The binder covered a surface of bacterial gluconokinase made of two main patches. One was a short helix and its flanking loops, where methionine, alanine, histidine and proline lay beside several acidic side chains. The other was a loop running into a helix, which presented phenylalanine, proline and leucine.

Target sequence: MDKNDHIFFVMGVSGSGKTTIGKLLAEKLGISFFDGDGYHPEANVEKMAHGHPLNDDDRKGWLERLNELAKEHSDKGAVIACSALKSKYRKLLRKGLDRIQFVYLEGSFELISKRLADRKGHFMPPELLRSQFEALEIPVHAVSVSIAATPPEIVADIMKQLNQNHRG

Starting sequence of the 66-residue minibinder: SKSFTERFLERAARLRGRLSSEGYRRFKAESWEEAKAVPREEREAFEQLFMFNLDGIVERYRRRLQ

All structures and binding effects described here, however plausible, were computed rather than measured.

In the starting model, binder helices 1 and 3 met the target stretch from M48 to L54. Helix 2 lay against target G121 to L128, a patch that helix 3 also reached, and arginines on helix 4 paired with target E42 and E46. Each design was made by mutating the current lead, the best binder so far, which at first was the starting sequence.

The first mutation, N53D, left predicted affinity essentially as it was. Binder N53 sat in a loop against target D37. Aspartate kept that contact and added a backbone hydrogen bond to D37, but it also brought a negative charge close to target D35. The new bond and the repulsion may have offset each other, and the mutation was not kept.

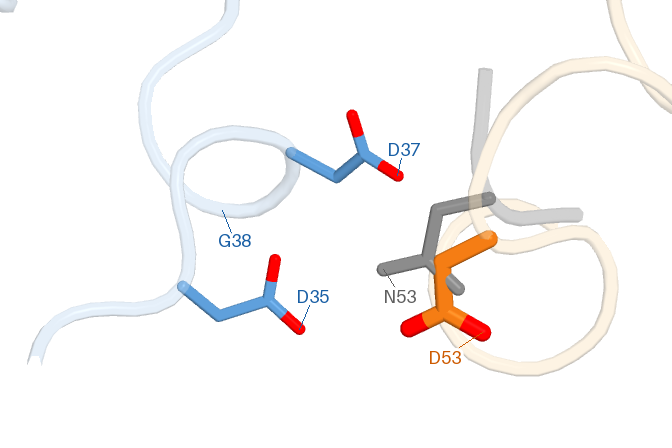
N53D beside target D35, D37 and G38, with the old side chain in gray, the new one in orange and target residues in blue. Throughout, dashed lines are the polar contacts of just the one model drawn; a bond that most other predictions lack is treated as absent in the text.

Applied to the current lead, R64K was neutral for modelled binding. Binder R64, on helix 4, formed a salt bridge with target E46, and lysine preserved the bridge while resting against the same glutamate. Either positive side chain apparently suited this acidic site. Arginine stayed.

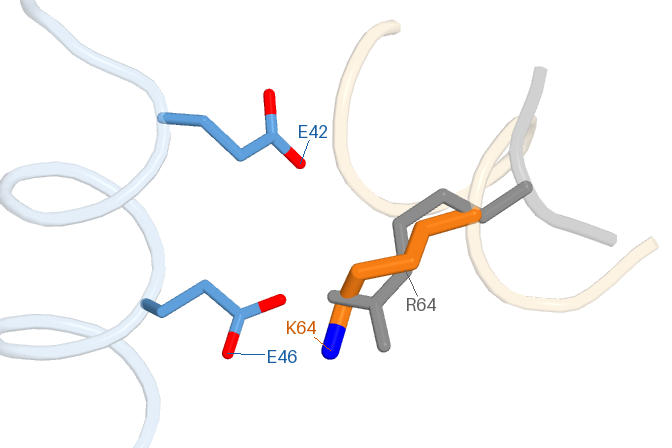
R64K with target E42 and E46.

According to the model, E42Q likely had little effect on binding. The binder's E42, on helix 3, lay against target G51, whereas glutamine only grazed it. The glutamate had no salt bridge to the target to lose, which may explain why neutralizing it mattered so little. The lead was unchanged.

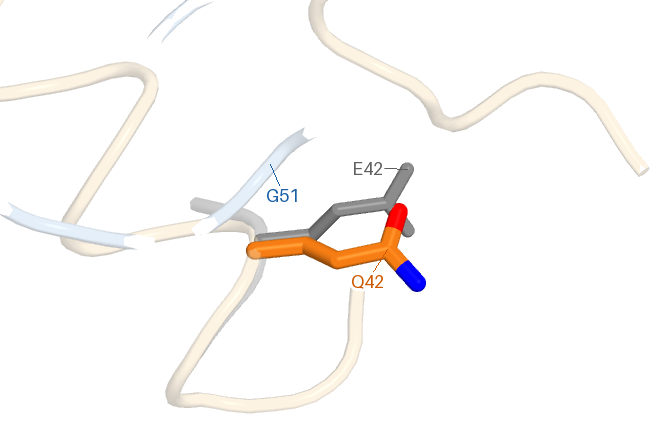
Binder mutation E42Q next to target G51.

For the W32F/F52Q design, predicted binding was on par with that of the current lead. On binder helix 2, phenylalanine retained the tryptophan's contacts with target F123, P125, E127 and L128, but could not donate its hydrogen bond to E127. On helix 3, glutamine at position 52 gave up packing against target M48 and L54, while staying against H40 and forming a hydrogen bond to it. Binder R64 also gained a salt bridge with target E42. Polar gains may have balanced the losses, although the separate effects were unknown. Neither mutation was retained.

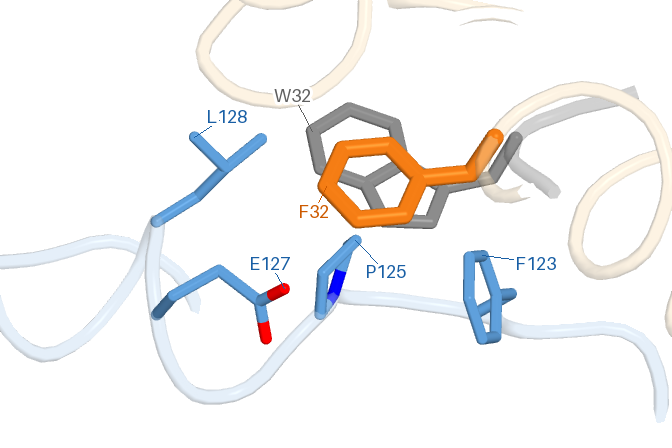
W32F among target F123, P125, E127 and L128.

The mutation E42V improved predicted affinity. Valine made only marginal contact with target G51, less than the glutamate had, while on helix 4 binder R60 gained a hydrogen bond to the backbone of target G38. Loss of charge alone was an unlikely cause, since glutamine had brought no benefit, and the local contacts did not explain the gain. This design became the current lead.

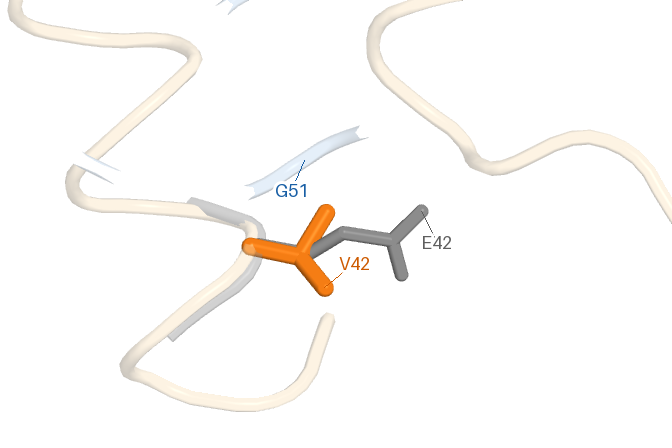
Binder mutation E42V next to target G51.

Introduced into the new lead, E44N disfavored binding in the model. Both glutamate and asparagine at this helix 3 position rested against target P53, but the hydrogen bond from binder R60 to target G38 disappeared. Asparagine is shorter and a poorer helix former than glutamate, so it may have subtly unsettled a helix that supplied much of the interface. The mutation was discarded.

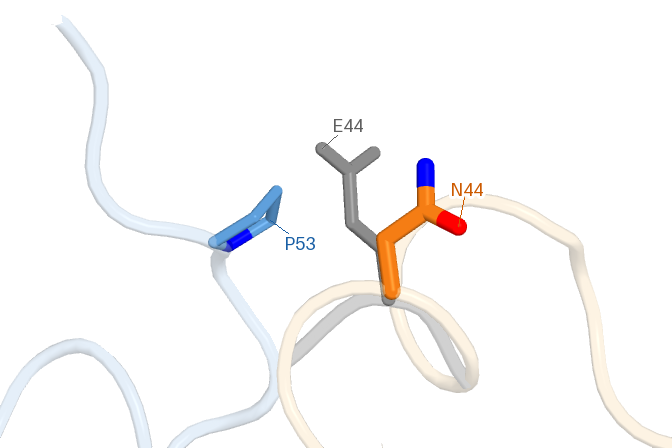
E44N beside target P53.

The prediction for N53Y was that it likely diminished binding. Like aspartate before it, tyrosine touched target D37 and made a backbone hydrogen bond to it, so that bond was evidently not enough to improve a design. This time the neighboring binder residue, F52, lost its contact with target W62. The bulky ring may have been accommodated at the expense of that aromatic packing. Asparagine was retained.

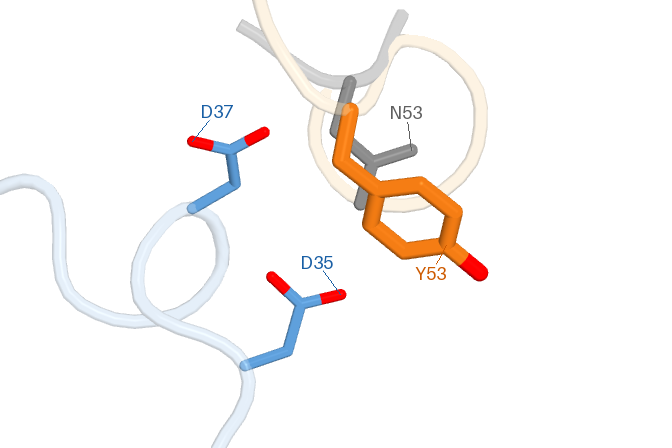
N53Y with target D35 and D37.

The T5V design was predicted to bind more strongly than the current lead. Threonine on binder helix 1 had touched only target A49, whereas valine reached M48, A49 and G51, and binder S3 gained contact with target H50. Valine resembles threonine in shape but carries a methyl in place of the hydroxyl, which plausibly suited this largely nonpolar patch. The bond from binder R60 to target G38 was lost here too, suggesting that it was dispensable. T5V joined E42V in the lead.

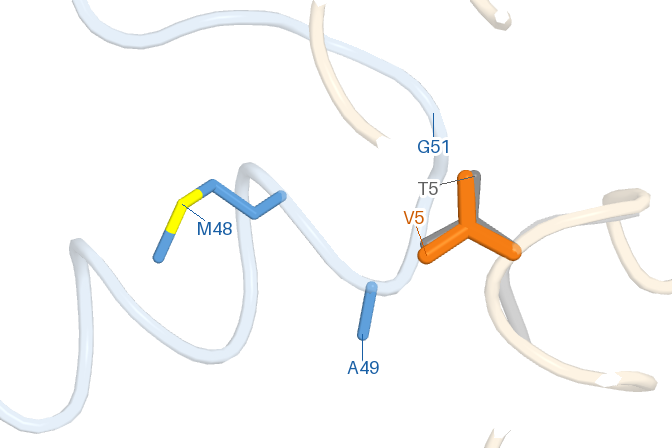
T5V against target M48, A49 and G51.

The substitution A29V sharply weakened predicted affinity. Alanine on binder helix 2 had sat directly against target F123, and with valine the model could not place the binder reliably, so no new contacts could be read. The likely inference was that the ring left room for a methyl group but not for a branched side chain. Alanine stayed.

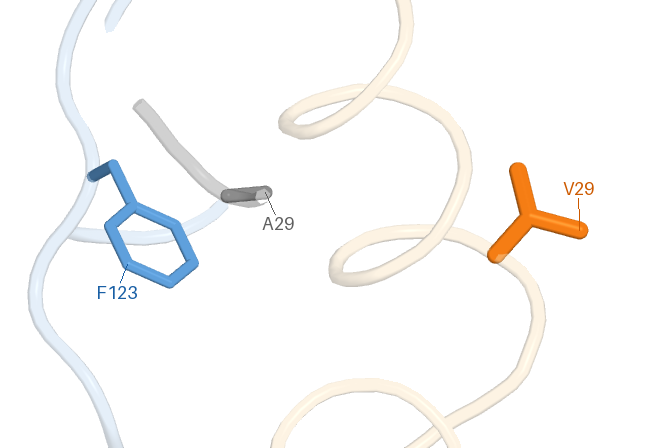
A29V laid onto the earlier design's pose, with target F123.

Made in the current lead, E41Q was computed to be about neutral for binding. Glutamate on binder helix 3 formed a hydrogen bond to target H52 and lay against P53, and glutamine did both as well. The site therefore seemed to use a hydrogen-bonding group of this reach without needing its charge. The mutation was not carried forward.

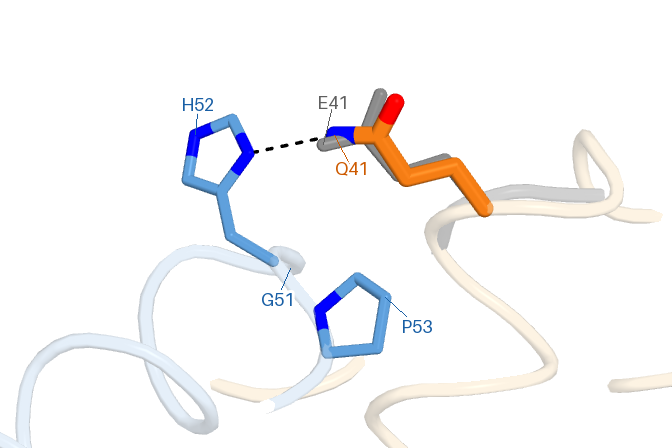
E41Q with target G51, H52 and P53.

Judging from the model, R25K/E47D likely made little difference to binding. Arginine on binder helix 2 had lain along target G121, H122 and F123. Lysine lost the F123 contact, kept the others and formed a hydrogen bond to the backbone of target A117. On helix 3, aspartate at position 47 settled against target L128, which glutamate had only brushed, while binder W32 lost its hydrogen bond to target E127. These exchanges may have roughly cancelled, and the lead remained as it was.

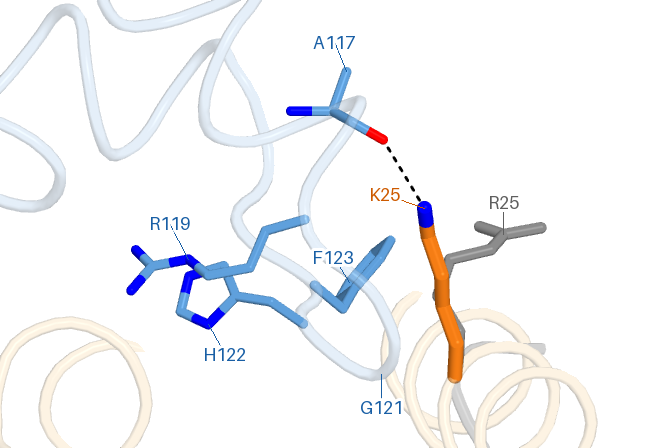
R25K near target A117, R119, G121, H122 and F123.

In the E47K design, expected binding was comparable to that of the current lead. Lysine, like glutamate, scarcely reached target L128, although binder V42 now touched target G51. That a full charge reversal was tolerated suggested that charge at binder position 47 contributed little to recognition. The mutation was set aside.

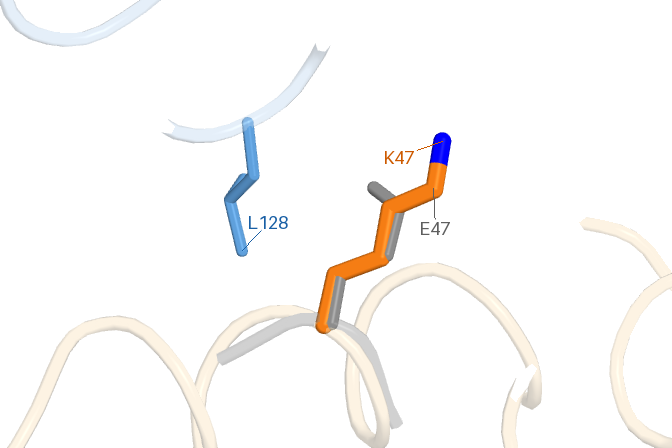
E47K near target L128.

The mutation E41L greatly reduced predicted affinity. No dependable model of the complex emerged. Leucine cannot form the hydrogen bond to target H52 that both glutamate and glutamine had made, so the comparison pointed to that bond as important, though leucine's branched shape may also have fitted poorly beside target P53. The lead kept E41.

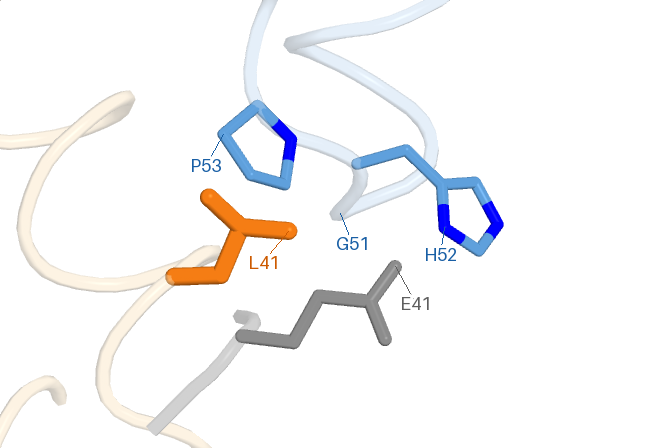
E41L laid onto the earlier design's pose, with target G51, H52 and P53.

Applied together to the current lead, E6D/F50N strongly disfavored modelled binding. Binder E6, on helix 1, had made a backbone-to-backbone hydrogen bond with target A49, and binder F50, on helix 3, had packed against target F123 and L128. The variant had no well-defined placement on the target. Putting a small polar amide where an aromatic ring met nonpolar side chains was a plausible cause, but aspartate could also have weakened helix 1. Both mutations were dropped.

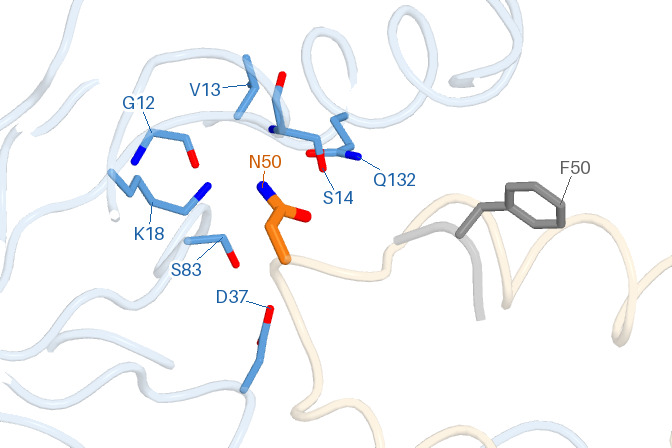
F50N laid onto the earlier design's pose, with target residues including S14, D37, S83 and Q132.

The model indicated that E6K/E47N likely left binding about the same. Lysine at binder position 6 preserved the hydrogen bond to target A49, as was reasonable for a bond between backbone atoms, and asparagine at position 47 made fuller contact with target L128. This tolerance at position 6 made F50N the likelier source of the preceding loss, without proving it, since lysine favors helices more than aspartate does. Neither mutation was adopted.

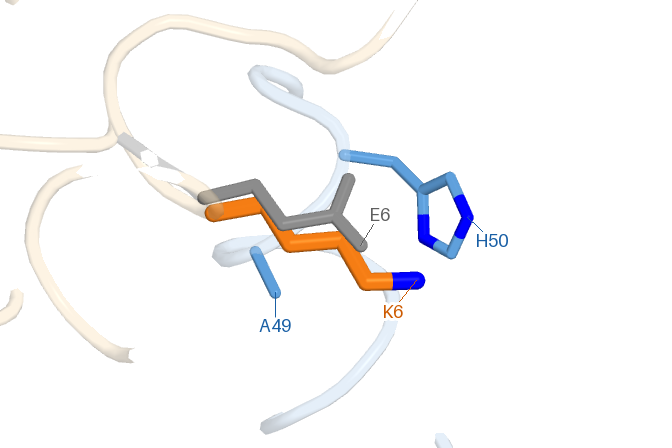
E6K beside target A49 and H50.

For the S21T/E47L design, computed binding was stronger than that of the current lead. Serine on binder helix 2 had only skimmed target K120 and G121, whereas threonine rested on G121. Leucine at position 47 exchanged a glancing contact with target L128 for packing against P125. Binder F50 also gained contact with P125, while binder W32 lost its contact with L128. Added nonpolar surface around the proline was a reasonable explanation, consistent with the lack of gain in designs carrying aspartate, lysine or asparagine at position 47. Neither mutation was tested alone, however, so the credit belonged to the pair, and both entered the lead.

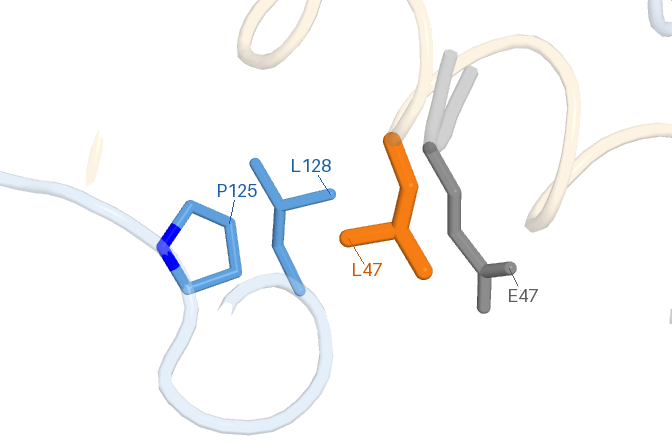
E47L with target P125 and L128.

The mutation A45K severely weakened predicted affinity. Alanine on binder helix 3 had nestled among target M48, G51, H52 and P53, and with lysine the model found no trustworthy arrangement of the complex. A long, charged side chain probably could not fit this snug site without pushing the helix away. The mutation was rejected.

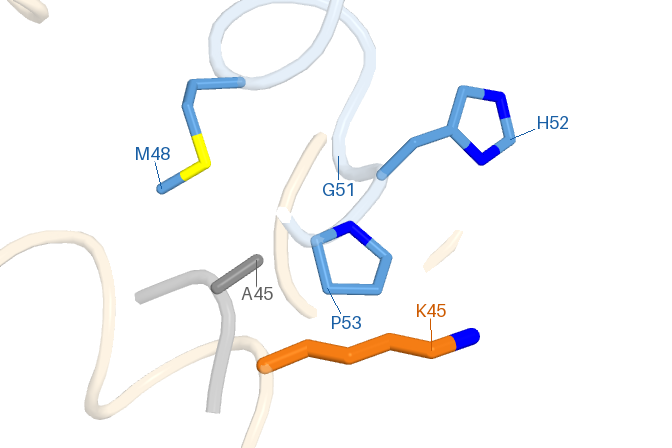
A45K with target M48, G51, H52 and P53.

The best design overall was thus T5V/S21T/E42V/E47L. It was predicted to bind far better than the starting design, and its interface was modelled with confidence.

Its sequence was: SKSFVERFLERAARLRGRLSTEGYRRFKAESWEEAKAVPREVREAFLQLFMFNLDGIVERYRRRLQ

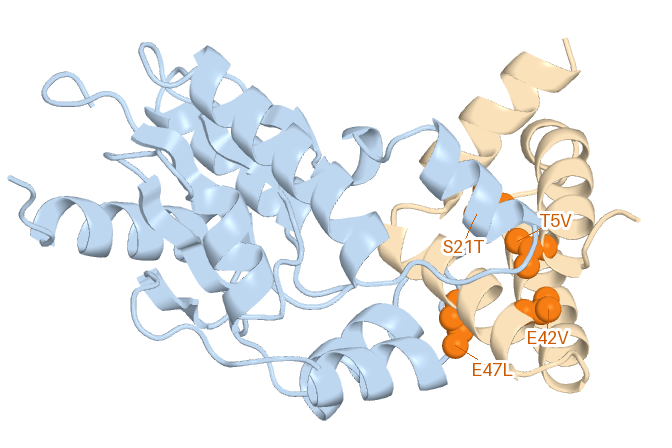
The whole final complex, with the target in pale blue, the binder in pale orange and the side chains of T5V/S21T/E42V/E47L as orange spheres.

Taken together, the predictions favored a binder that met both target patches with closely fitted, mostly nonpolar side chains. Where its helices approached the target tightly, they favored alanine, with binder A29 against target F123 and binder A45 against the stretch from target M48 to P53. Around these positions, they favored valine at binder position 5, beside target A49, and the combination of binder T21 and L47, against target G121 and P125. Valine was also preferred at binder position 42, for reasons the contacts left unclear. Binder W32, F50 and F52 supplied aromatic packing. Of these, F50 appeared the most important to preserve, although each was changed only in a double mutant.

Among polar positions, the predictions favored glutamate or glutamine at binder position 41 for its hydrogen bond to target H52, and accepted arginine or lysine at position 64 opposite target E46. Binder Q48 and R60 bonded to the target backbone but were never varied. The changes to avoid were bulkier residues at binder positions 29 and 45, leucine at 41, asparagine at 44, tyrosine at 53 and probably a small polar residue at 50. Exchanges among charged and polar side chains were mostly neutral, whereas every design with improved predicted binding had replaced a polar side chain with valine or leucine.